Scientist: What surface does this nanobody cover on its target, a CheY-like chemotaxis protein from Sphingobacterium? Here are the sequences.

Target: MKSIRATLIEDNAILNFLFKKFLEEYTSREITPEIFENGQLAWEHFISIESHPELLPDIIFLDINMPLMNGWQLLENLVNNNFEFIYKIPIYIVSSSQISLDKNKMSEFPFLKDYLVKPIDKHTFYSLLDKYFEEDFK

Starting nanobody: QVQLQESGGGLVQPGGSLRLSCIASGRTSSILSVGWFRQVPGKERTFVSGIALSSGFTYYVNSVKGRFTISRDRAKNTVYLQMNSLKPEDTAVYYCAARVGDLFPLYWGQGTQVTVSS

The predicted pose of the binder on its target:
């Protein structure tokens, strides 16, 4: 059974450490945490694995405010280059506050699931993973 | 407050066509985007097609490109999904969802069943 690839695109090292820590403690299914420290690194990775669907994310948590390539620019690149996986998986925008979220820009991408206000706590991550990836016991 | 009502679902043979409607009421001027999602039993809703109302950009998953067309009638506050060349794998409950600028949650319609079988 394939591990679930949960990808965080976030430049804050403390938040990235917490993400890994929380997912190590998640027991409902095997999770492979994946972290990119900015949009440019994530973009280069997605290009490099285009022919390797087993390496694609199963869920993305995307911070917007990052150096080099911000989260909106990353989404635009993925859309403009026809990266189909972004329509098939849950993508959550991560924002420092509800007030700081650019709602007009978020609405330009109707396939996005929702936003989360950082820091994202352990129970929020687990609830989302349970929602999308919990196995039926049979 | 935004309310959405889907209609146009039904039973159709493979290769047939249906047109789904998503009629919006209430504070419709605050709607920024509309998406169509579909759900099969035991699974989460998955994105099918969407339209960003300000820019007019439209989006389609590859499995429906060339067969489905999303469009908008501003006068009727309605978004349509024209579904042509329907296949059995298109069988699902179809939901429309609106993103509203004043509040973050997606507003969902009640769903309309589309069944494609011989």
């Amino acid at each position: 059974m394939k591990s679930i690839r949960a990808t965080l695109i976030e430049d804050n090292a403390i938040l990235n450490f917490l993400f890994k820590k929380f997912l190590e403690e998640y027991t409902s299914r095997e999770i492979t945490p994946e972290i990119f420290e900015n949009g440019q690194l994530a973009w280069e990775h997605f290009i490099s694995i285009e022919s390797h669907p087993e390496l694609l994310p199963d869920i993305i948590f995307l911070d917007i405010n990052m150096p080099l390539m911000n989260g909106w620019q990353l989404l635009e690149n993925l859309v403009n280059n026809n990266f189909e996986f972004i329509y098939k998986i849950p993508i959550y925008i991560v924002s420092s506050s509800q007030i700081s979220l650019d709602k007009n820009k978020m609405s330009e991408f109707p396939f996005l699931k929702d936003y989360l206000v950082k820091p994202i706590d352990k129970h929020t991550f687990y609830s989302l993973l349970d929602k999308y990836f919990e196995e039926d016991f049979k | 407050q935004v309310q959405l009502q889907e209609s146009g679902g039904g039973l159709v043979q493979p290769g047939g066509s249906l047109r789904l409607s998503c009629i919006a009421s209430g504070r419709t001027s605050s709607i920024l985007s509309v998406g169509w999602f579909r759900q099969v039993p035991g699974k989460e809703r998955t994105f099918v097609s969407g339209i960003a109302l300000s820019s007019g950009f439209t989006y389609y998953v590859n499995s429906v490109k060339g067969r489905f067309t999303i469009s908008r009638d501003r006068a009727k506050n309605t978004v349509y999904l024209q579904m042509n060349s329907l296949k059995p794998e298109d069988t699902a409950v179809y939901y429309c969802a609106a993103r509203v600028g004043d509040l973050f949650p997606l507003y969902w319609g009640q769903g309309t069943q589309v069944t494609v079988s011989s």

Colleague: A patch of helices, loops and a short stretch of strand, mixing hydrophobic and charged side chains. All three CDRs and part of the framework touch it. Numbering runs sequentially along each chain, not by an antibody scheme. Every structure and outcome here is computed, not measured.

Scientist: Each trial edits the incumbent, the best design so far. How does F57R, in CDR2, alter the interaction?

Colleague: It is predicted to enhance it. The binder's Phe57 only grazes target Glu108, whereas arginine forms a salt bridge with target Glu76 and a hydrogen bond to Asn80. A long, positive side chain appears to suit this acidic, polar spot. F57R is carried forward.

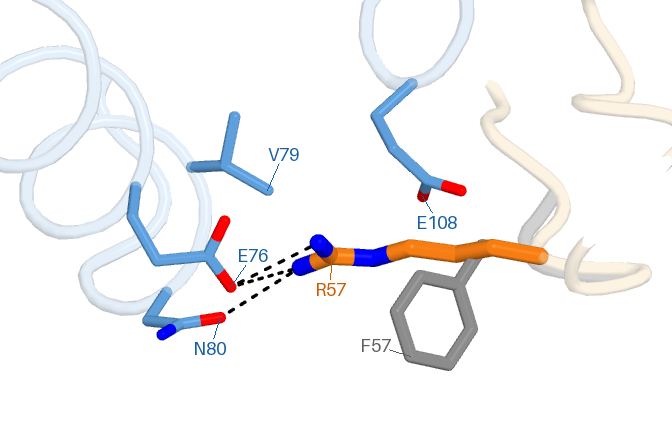
F57R near target Glu76, Val79, Asn80 and Glu108, with the old side chain gray, the new one orange and target residues blue. Here and below, any dashes link polar atoms that lie close in one sampled model; a bond that most other predictions lack is treated as absent in the text.

Scientist: Does the R57P variant bind less well than the incumbent?

Colleague: Yes, far less well in the prediction. The links to target Glu76 and Asn80 vanish, and proline, with neither charge nor reach, finds no lasting contact. Arg57 stays.

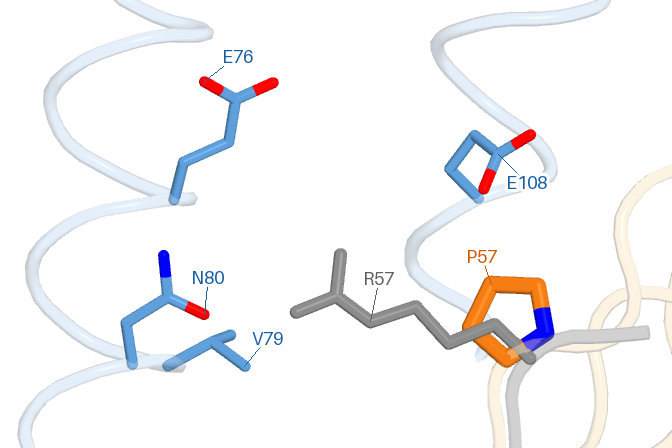
R57P near target Glu76, Val79, Asn80 and Glu108.

Scientist: True or false: F104H, in CDR3, changes binding very little.

Colleague: True, as modelled. The binder's Phe104 rests against target Tyr115, while histidine just brushes Asp114. Losing that aromatic contact seems to cost little, but nothing is gained, so the incumbent stands.

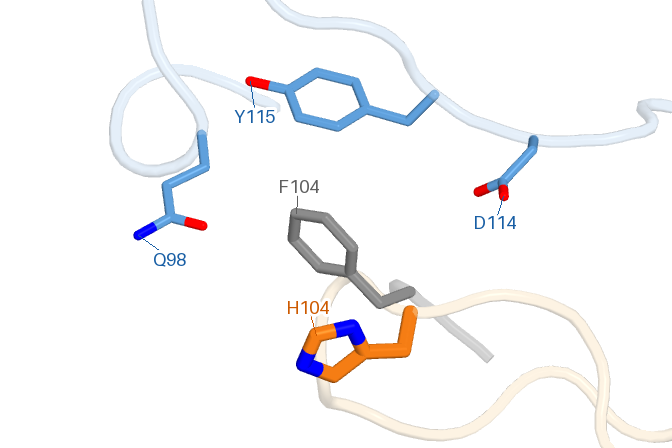
F104H near target Gln98, Asp114 and Tyr115.

Scientist: Does the R57S variant bind less or more avidly?

Colleague: Much less avidly, by prediction. Serine hydrogen-bonds to target Glu108 but gives up Glu76 and Asn80. One short, neutral donor apparently cannot replace arginine's charge and reach, and the edit is dropped.

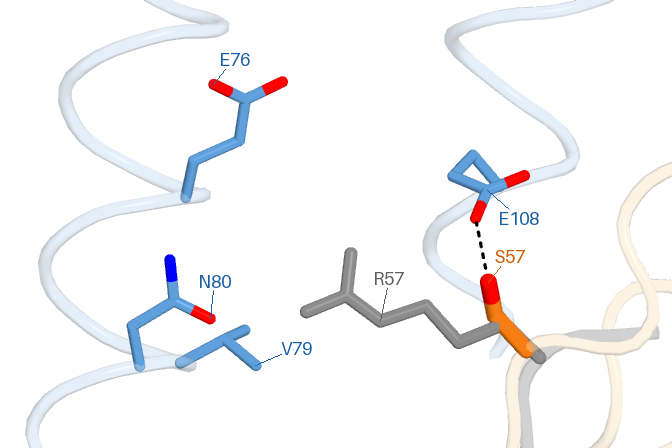
R57S near target Glu76, Val79, Asn80 and Glu108.

Scientist: How do L32N in CDR1 and Y59Q in CDR2 together alter recognition?

Colleague: Predicted recognition worsens. The binder's Tyr59 lies against target Val79, Tyr87, Glu108, Pro110 and Phe111, and hydrogen-bonds to the Glu108 backbone. Glutamine keeps that bond and the Phe111 contact but sheds the rest. Asn32 also touches target Ser107 more lightly than leucine does. Lost packing is a plausible cause, though the edits cannot be separated. Neither is kept.

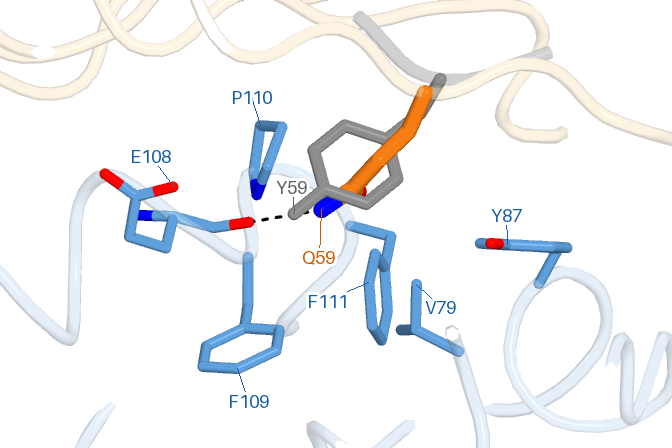
Y59Q near target Val79, Tyr87, Glu108, Phe109, Pro110 and Phe111.

Scientist: Is L103E, in CDR3, likely to harm binding?

Colleague: No, it is predicted to be about neutral. The binder's Leu103 leans on target Lys103 and Met106, while glutamate settles on no partner, not even that lysine. The leucine's contacts seem dispensable here, but the incumbent stays.

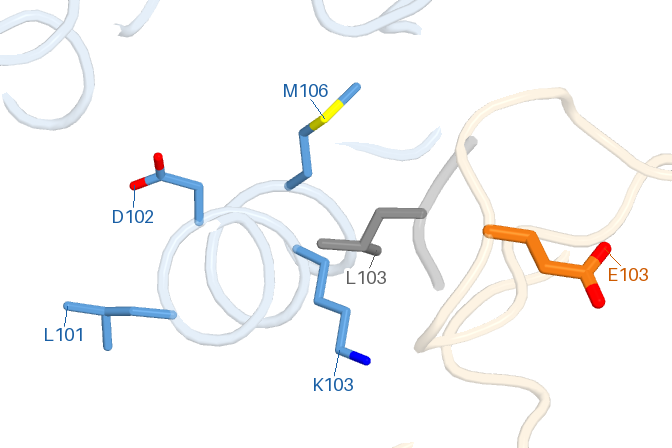
L103E near target Leu101, Asp102, Lys103 and Met106.

Scientist: What do L32F and V34I, both in CDR1, do to the interaction?

Colleague: They diminish the computed interaction. Phe32 keeps leucine's contact with target Ser107 and adds Lys103, while Ile34, like valine, only skims target Pro110. These contacts don't explain the decline, and both edits are dropped.

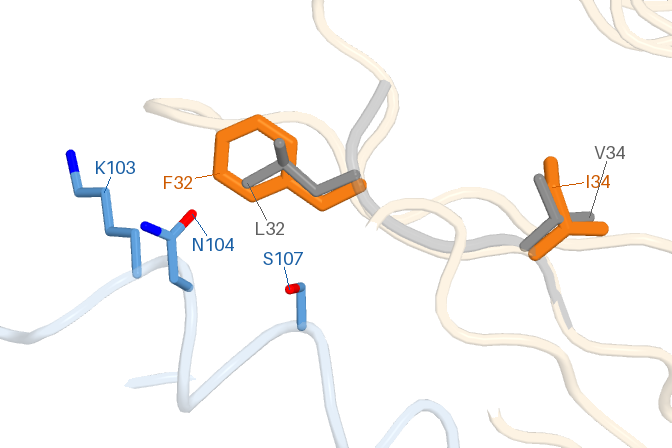
L32F and V34I, with target Lys103, Asn104 and Ser107.

Scientist: With S55G in CDR2 and L106T in CDR3, does the nanobody bind less well?

Colleague: Yes, it is expected to. Glycine lacks the hydroxyl with which the binder's Ser55 hydrogen-bonds to target Glu108, and Thr106 loses leucine's faint touch on target Lys113. The missing bond is the likelier cause, though it isn't isolated. The incumbent remains.

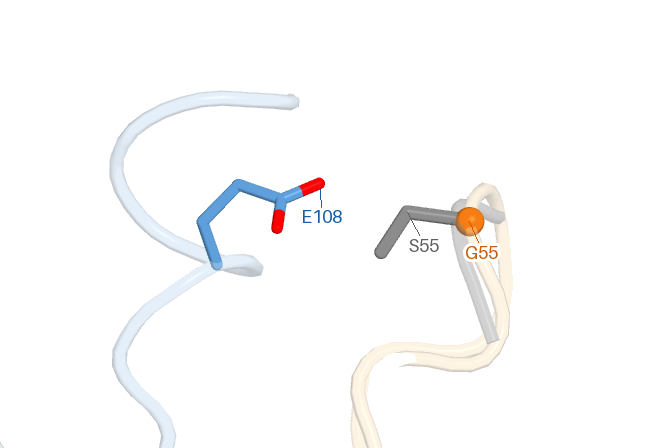
S55G near target Glu108.

Scientist: True or false: Y59K changes binding very little.

Colleague: False; predicted binding deteriorates sharply. Lysine keeps target Val79 and the Glu108 backbone bond and reaches Phe109, but leaves Tyr87, Pro110 and Phe111. The binder's Arg57 gains a salt bridge to Glu108 yet loses Asn80, and CDR1 contacts slip. A flexible, charged chain seems a poor substitute for a ring on this hydrophobic patch. Tyr59 stays.

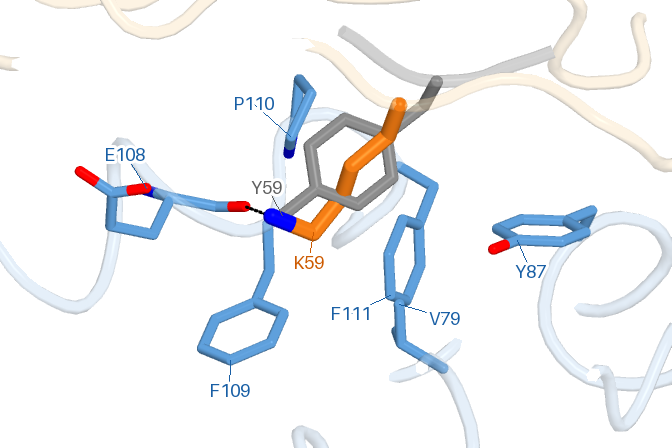
Y59K near target Val79, Tyr87, Glu108, Phe109, Pro110 and Phe111.

Scientist: Do R99K and L106D, both in CDR3, make it bind less or more avidly?

Colleague: About equally avidly, in the model. The binder's Arg99 touches target Met106 and hydrogen-bonds to the backbone of Leu112 and Lys113. Lysine retains the Leu112 bond and lies against Pro110, so another long, positive donor may suffice. Asp106 loses only a marginal contact with target Lys113. Neither edit is adopted.

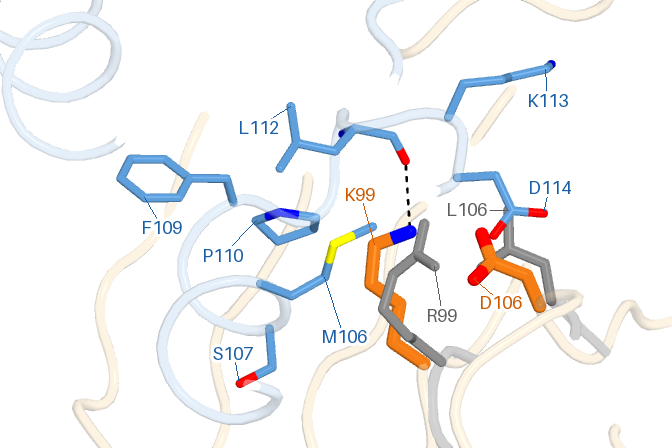
R99K and L106D, with target Met106, Ser107, Phe109, Pro110, Leu112, Lys113 and Asp114.

Scientist: How do A52R in CDR2 and L103M in CDR3 alter recognition?

Colleague: Predicted recognition is far worse, and no reliable bound arrangement emerges. In the incumbent, the small Ala52 sits against target Glu108, and Leu103 against target Lys103 and Met106. Arginine may be too bulky despite its complementary charge, but that is a guess with two edits and no pose. Both are discarded.

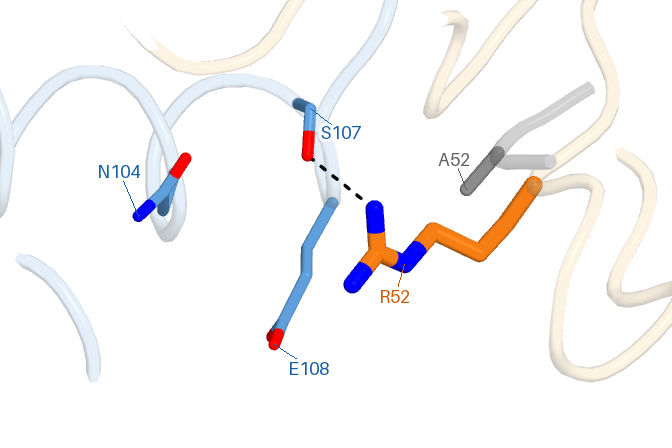
A52R near target Asn104, Ser107 and Glu108.

Scientist: Are A52H and R57K likely to harm binding?

Colleague: Yes, severely, by prediction, and the nanobody cannot be placed with confidence. Histidine might crowd target Glu108, while lysine keeps the positive charge but may not span Glu76 and Asn80 as arginine does. Either could be responsible, and neither is kept.

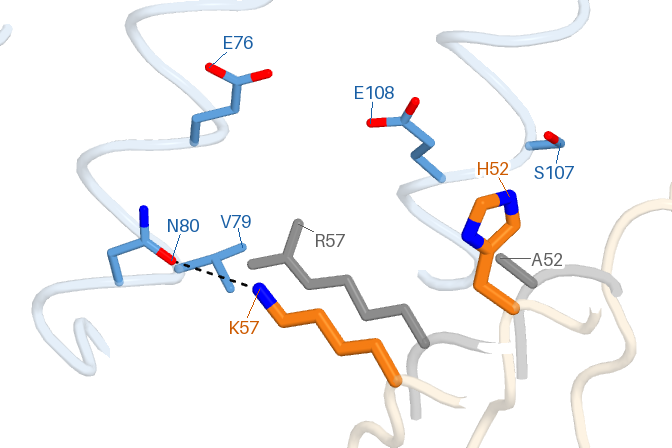
R57K and A52H, with target Glu76, Val79, Asn80, Ser107 and Glu108.

Scientist: What do S33N in CDR1 and G101S in CDR3 do to the interaction?

Colleague: They enhance the predicted interaction. Asn33 keeps serine's contacts with target Ser107 and Pro110 and adds hydrogen bonds to the backbone of Met106 and Ser107, which its longer amide seems well placed to reach. Ser101 settles against target Lys103, which glycine hardly meets. Elsewhere, the binder's Leu32 backbone bonds to Ser107, and salt bridges join Arg57 to target Glu108 and Arg99 to target Asp114. The credit belongs to the pair, and both join the incumbent.

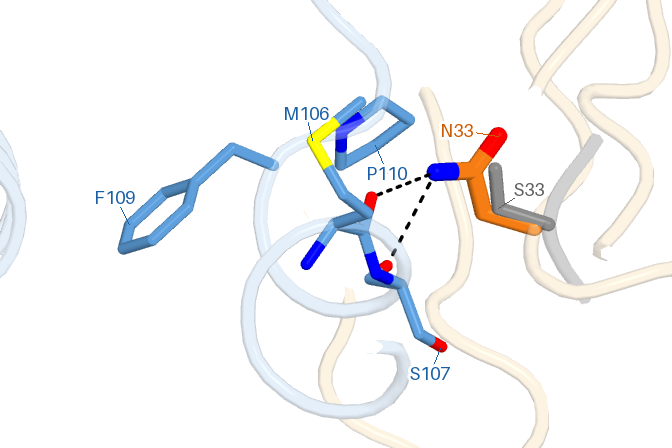
S33N near target Met106, Ser107, Phe109 and Pro110.

Scientist: Does the variant with R99E and L103M bind less well than this incumbent?

Colleague: Yes, far less well as computed, with no trustworthy pose. Glutamate cannot donate Arg99's hydrogen bonds to the target backbone and would face Asp114 with a like charge. The binder's Leu103 now touches target Gln98 and bonds through its backbone to Tyr115. Charge reversal is a plausible cause, but L103M appears in an earlier collapse too and cannot be cleared. Both are dropped.

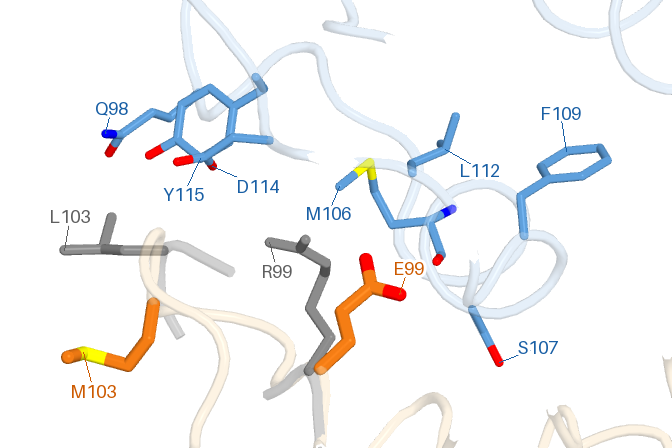
R99E and L103M, laid onto the earlier design's pose, with target Gln98, Met106, Ser107, Phe109, Leu112, Asp114 and Tyr115.

Scientist: True or false: Y59E changes binding very little.

Colleague: False; modelled binding falls steeply. Glutamate touches target Val79 and Pro110 and hydrogen-bonds to Tyr87, but loses Phe111 and the Glu108 backbone bond. Hydrogen bonds from the binder's Leu32, Asn33 and Arg57 also go. Since both charges fare badly here, the missing ring probably matters more than the sign. The incumbent holds.

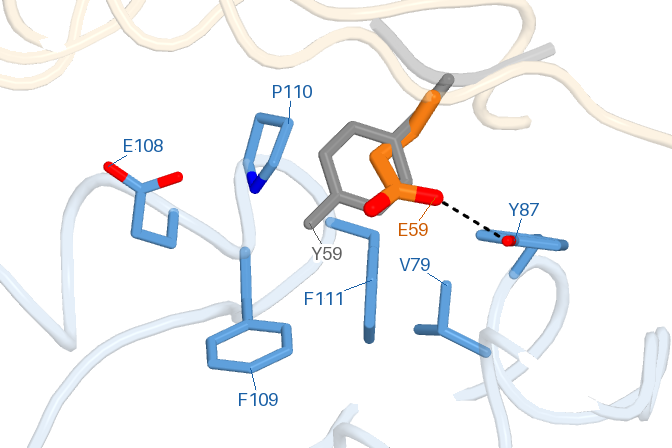
Y59E near target Val79, Tyr87, Glu108, Phe109, Pro110 and Phe111.

Scientist: With N33Y and Y59D, does it bind less or more avidly?

Colleague: Far less avidly, the prediction says, and no dependable complex forms. Tyrosine at binder position 33 removes the amide that bonds to the target backbone, while aspartate at 59 puts a short, charged group on the hydrophobic patch. Their shares are unknown, and neither is kept.

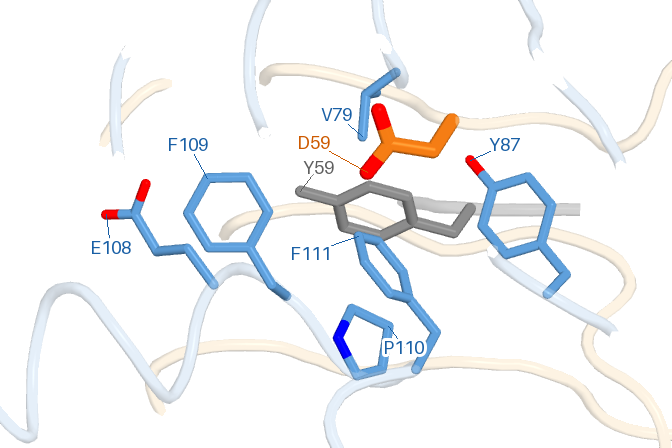
Y59D near target Val79, Tyr87, Glu108, Phe109, Pro110 and Phe111.

Scientist: How does Y59A alter recognition?

Colleague: Predicted recognition worsens greatly. Alanine maintains none of tyrosine's contacts. The binder's Leu32 and Asn33 lose bonds to target Ser107 and Met106, and Arg57 loses its salt bridge to Glu108. With no charge introduced, this suggests that the tyrosine itself matters and helps seat its neighbours. It stays.

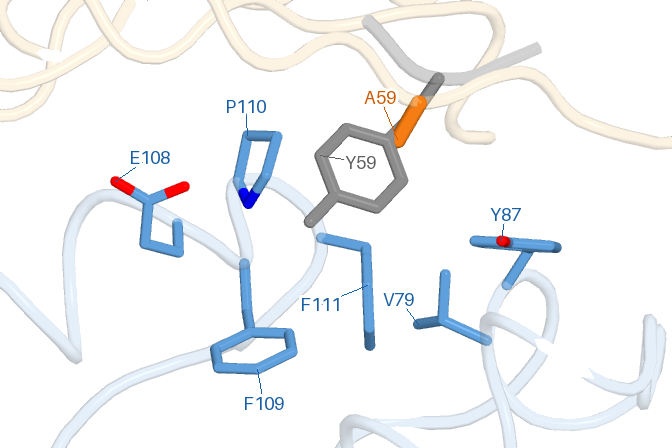
Y59A near target Val79, Tyr87, Glu108, Phe109, Pro110 and Phe111.

Scientist: Which design is best overall?

Colleague: The one carrying F57R, S33N and G101S. It is predicted to bind far better than the start, with a confidently modelled interface.

Final nanobody: QVQLQESGGGLVQPGGSLRLSCIASGRTSSILNVGWFRQVPGKERTFVSGIALSSGRTYYVNSVKGRFTISRDRAKNTVYLQMNSLKPEDTAVYYCAARVSDLFPLYWGQGTQVTVSS

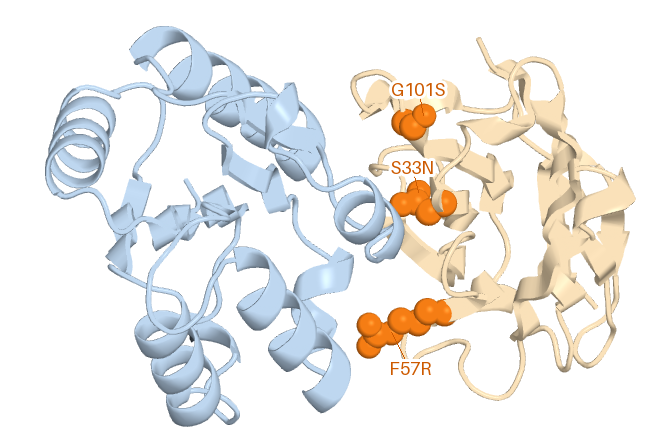
The final complex, target pale blue and binder pale orange, with side chains that differ from the start as orange spheres.

Scientist: So what does this target want from a binder?

Colleague: The predictions favor tyrosine at binder position 59, covering target Val79, Tyr87, Pro110 and Phe111 while bonding to the Glu108 backbone. Framework Phe47 and Val61 share that patch and Asn62 bonds to target Glu84, though these go untested. They also favor arginine at 57, reaching target Glu76, Asn80 and Glu108.

On evidence from paired edits, they favor Asn33 together with Ser101, a small residue at 52, a hydroxyl at 55, and a long, positive donor at 99 facing the target's Leu112 backbone and Asp114. Binder positions 103, 104 and 106 each tolerate a polar replacement, without predicted gain.

They argue against replacing Tyr59 with small, polar or charged side chains, and against short residues at 57. More tentatively, avoid bulk at 52, an acid at 99, and enlarging 32 and 34 together.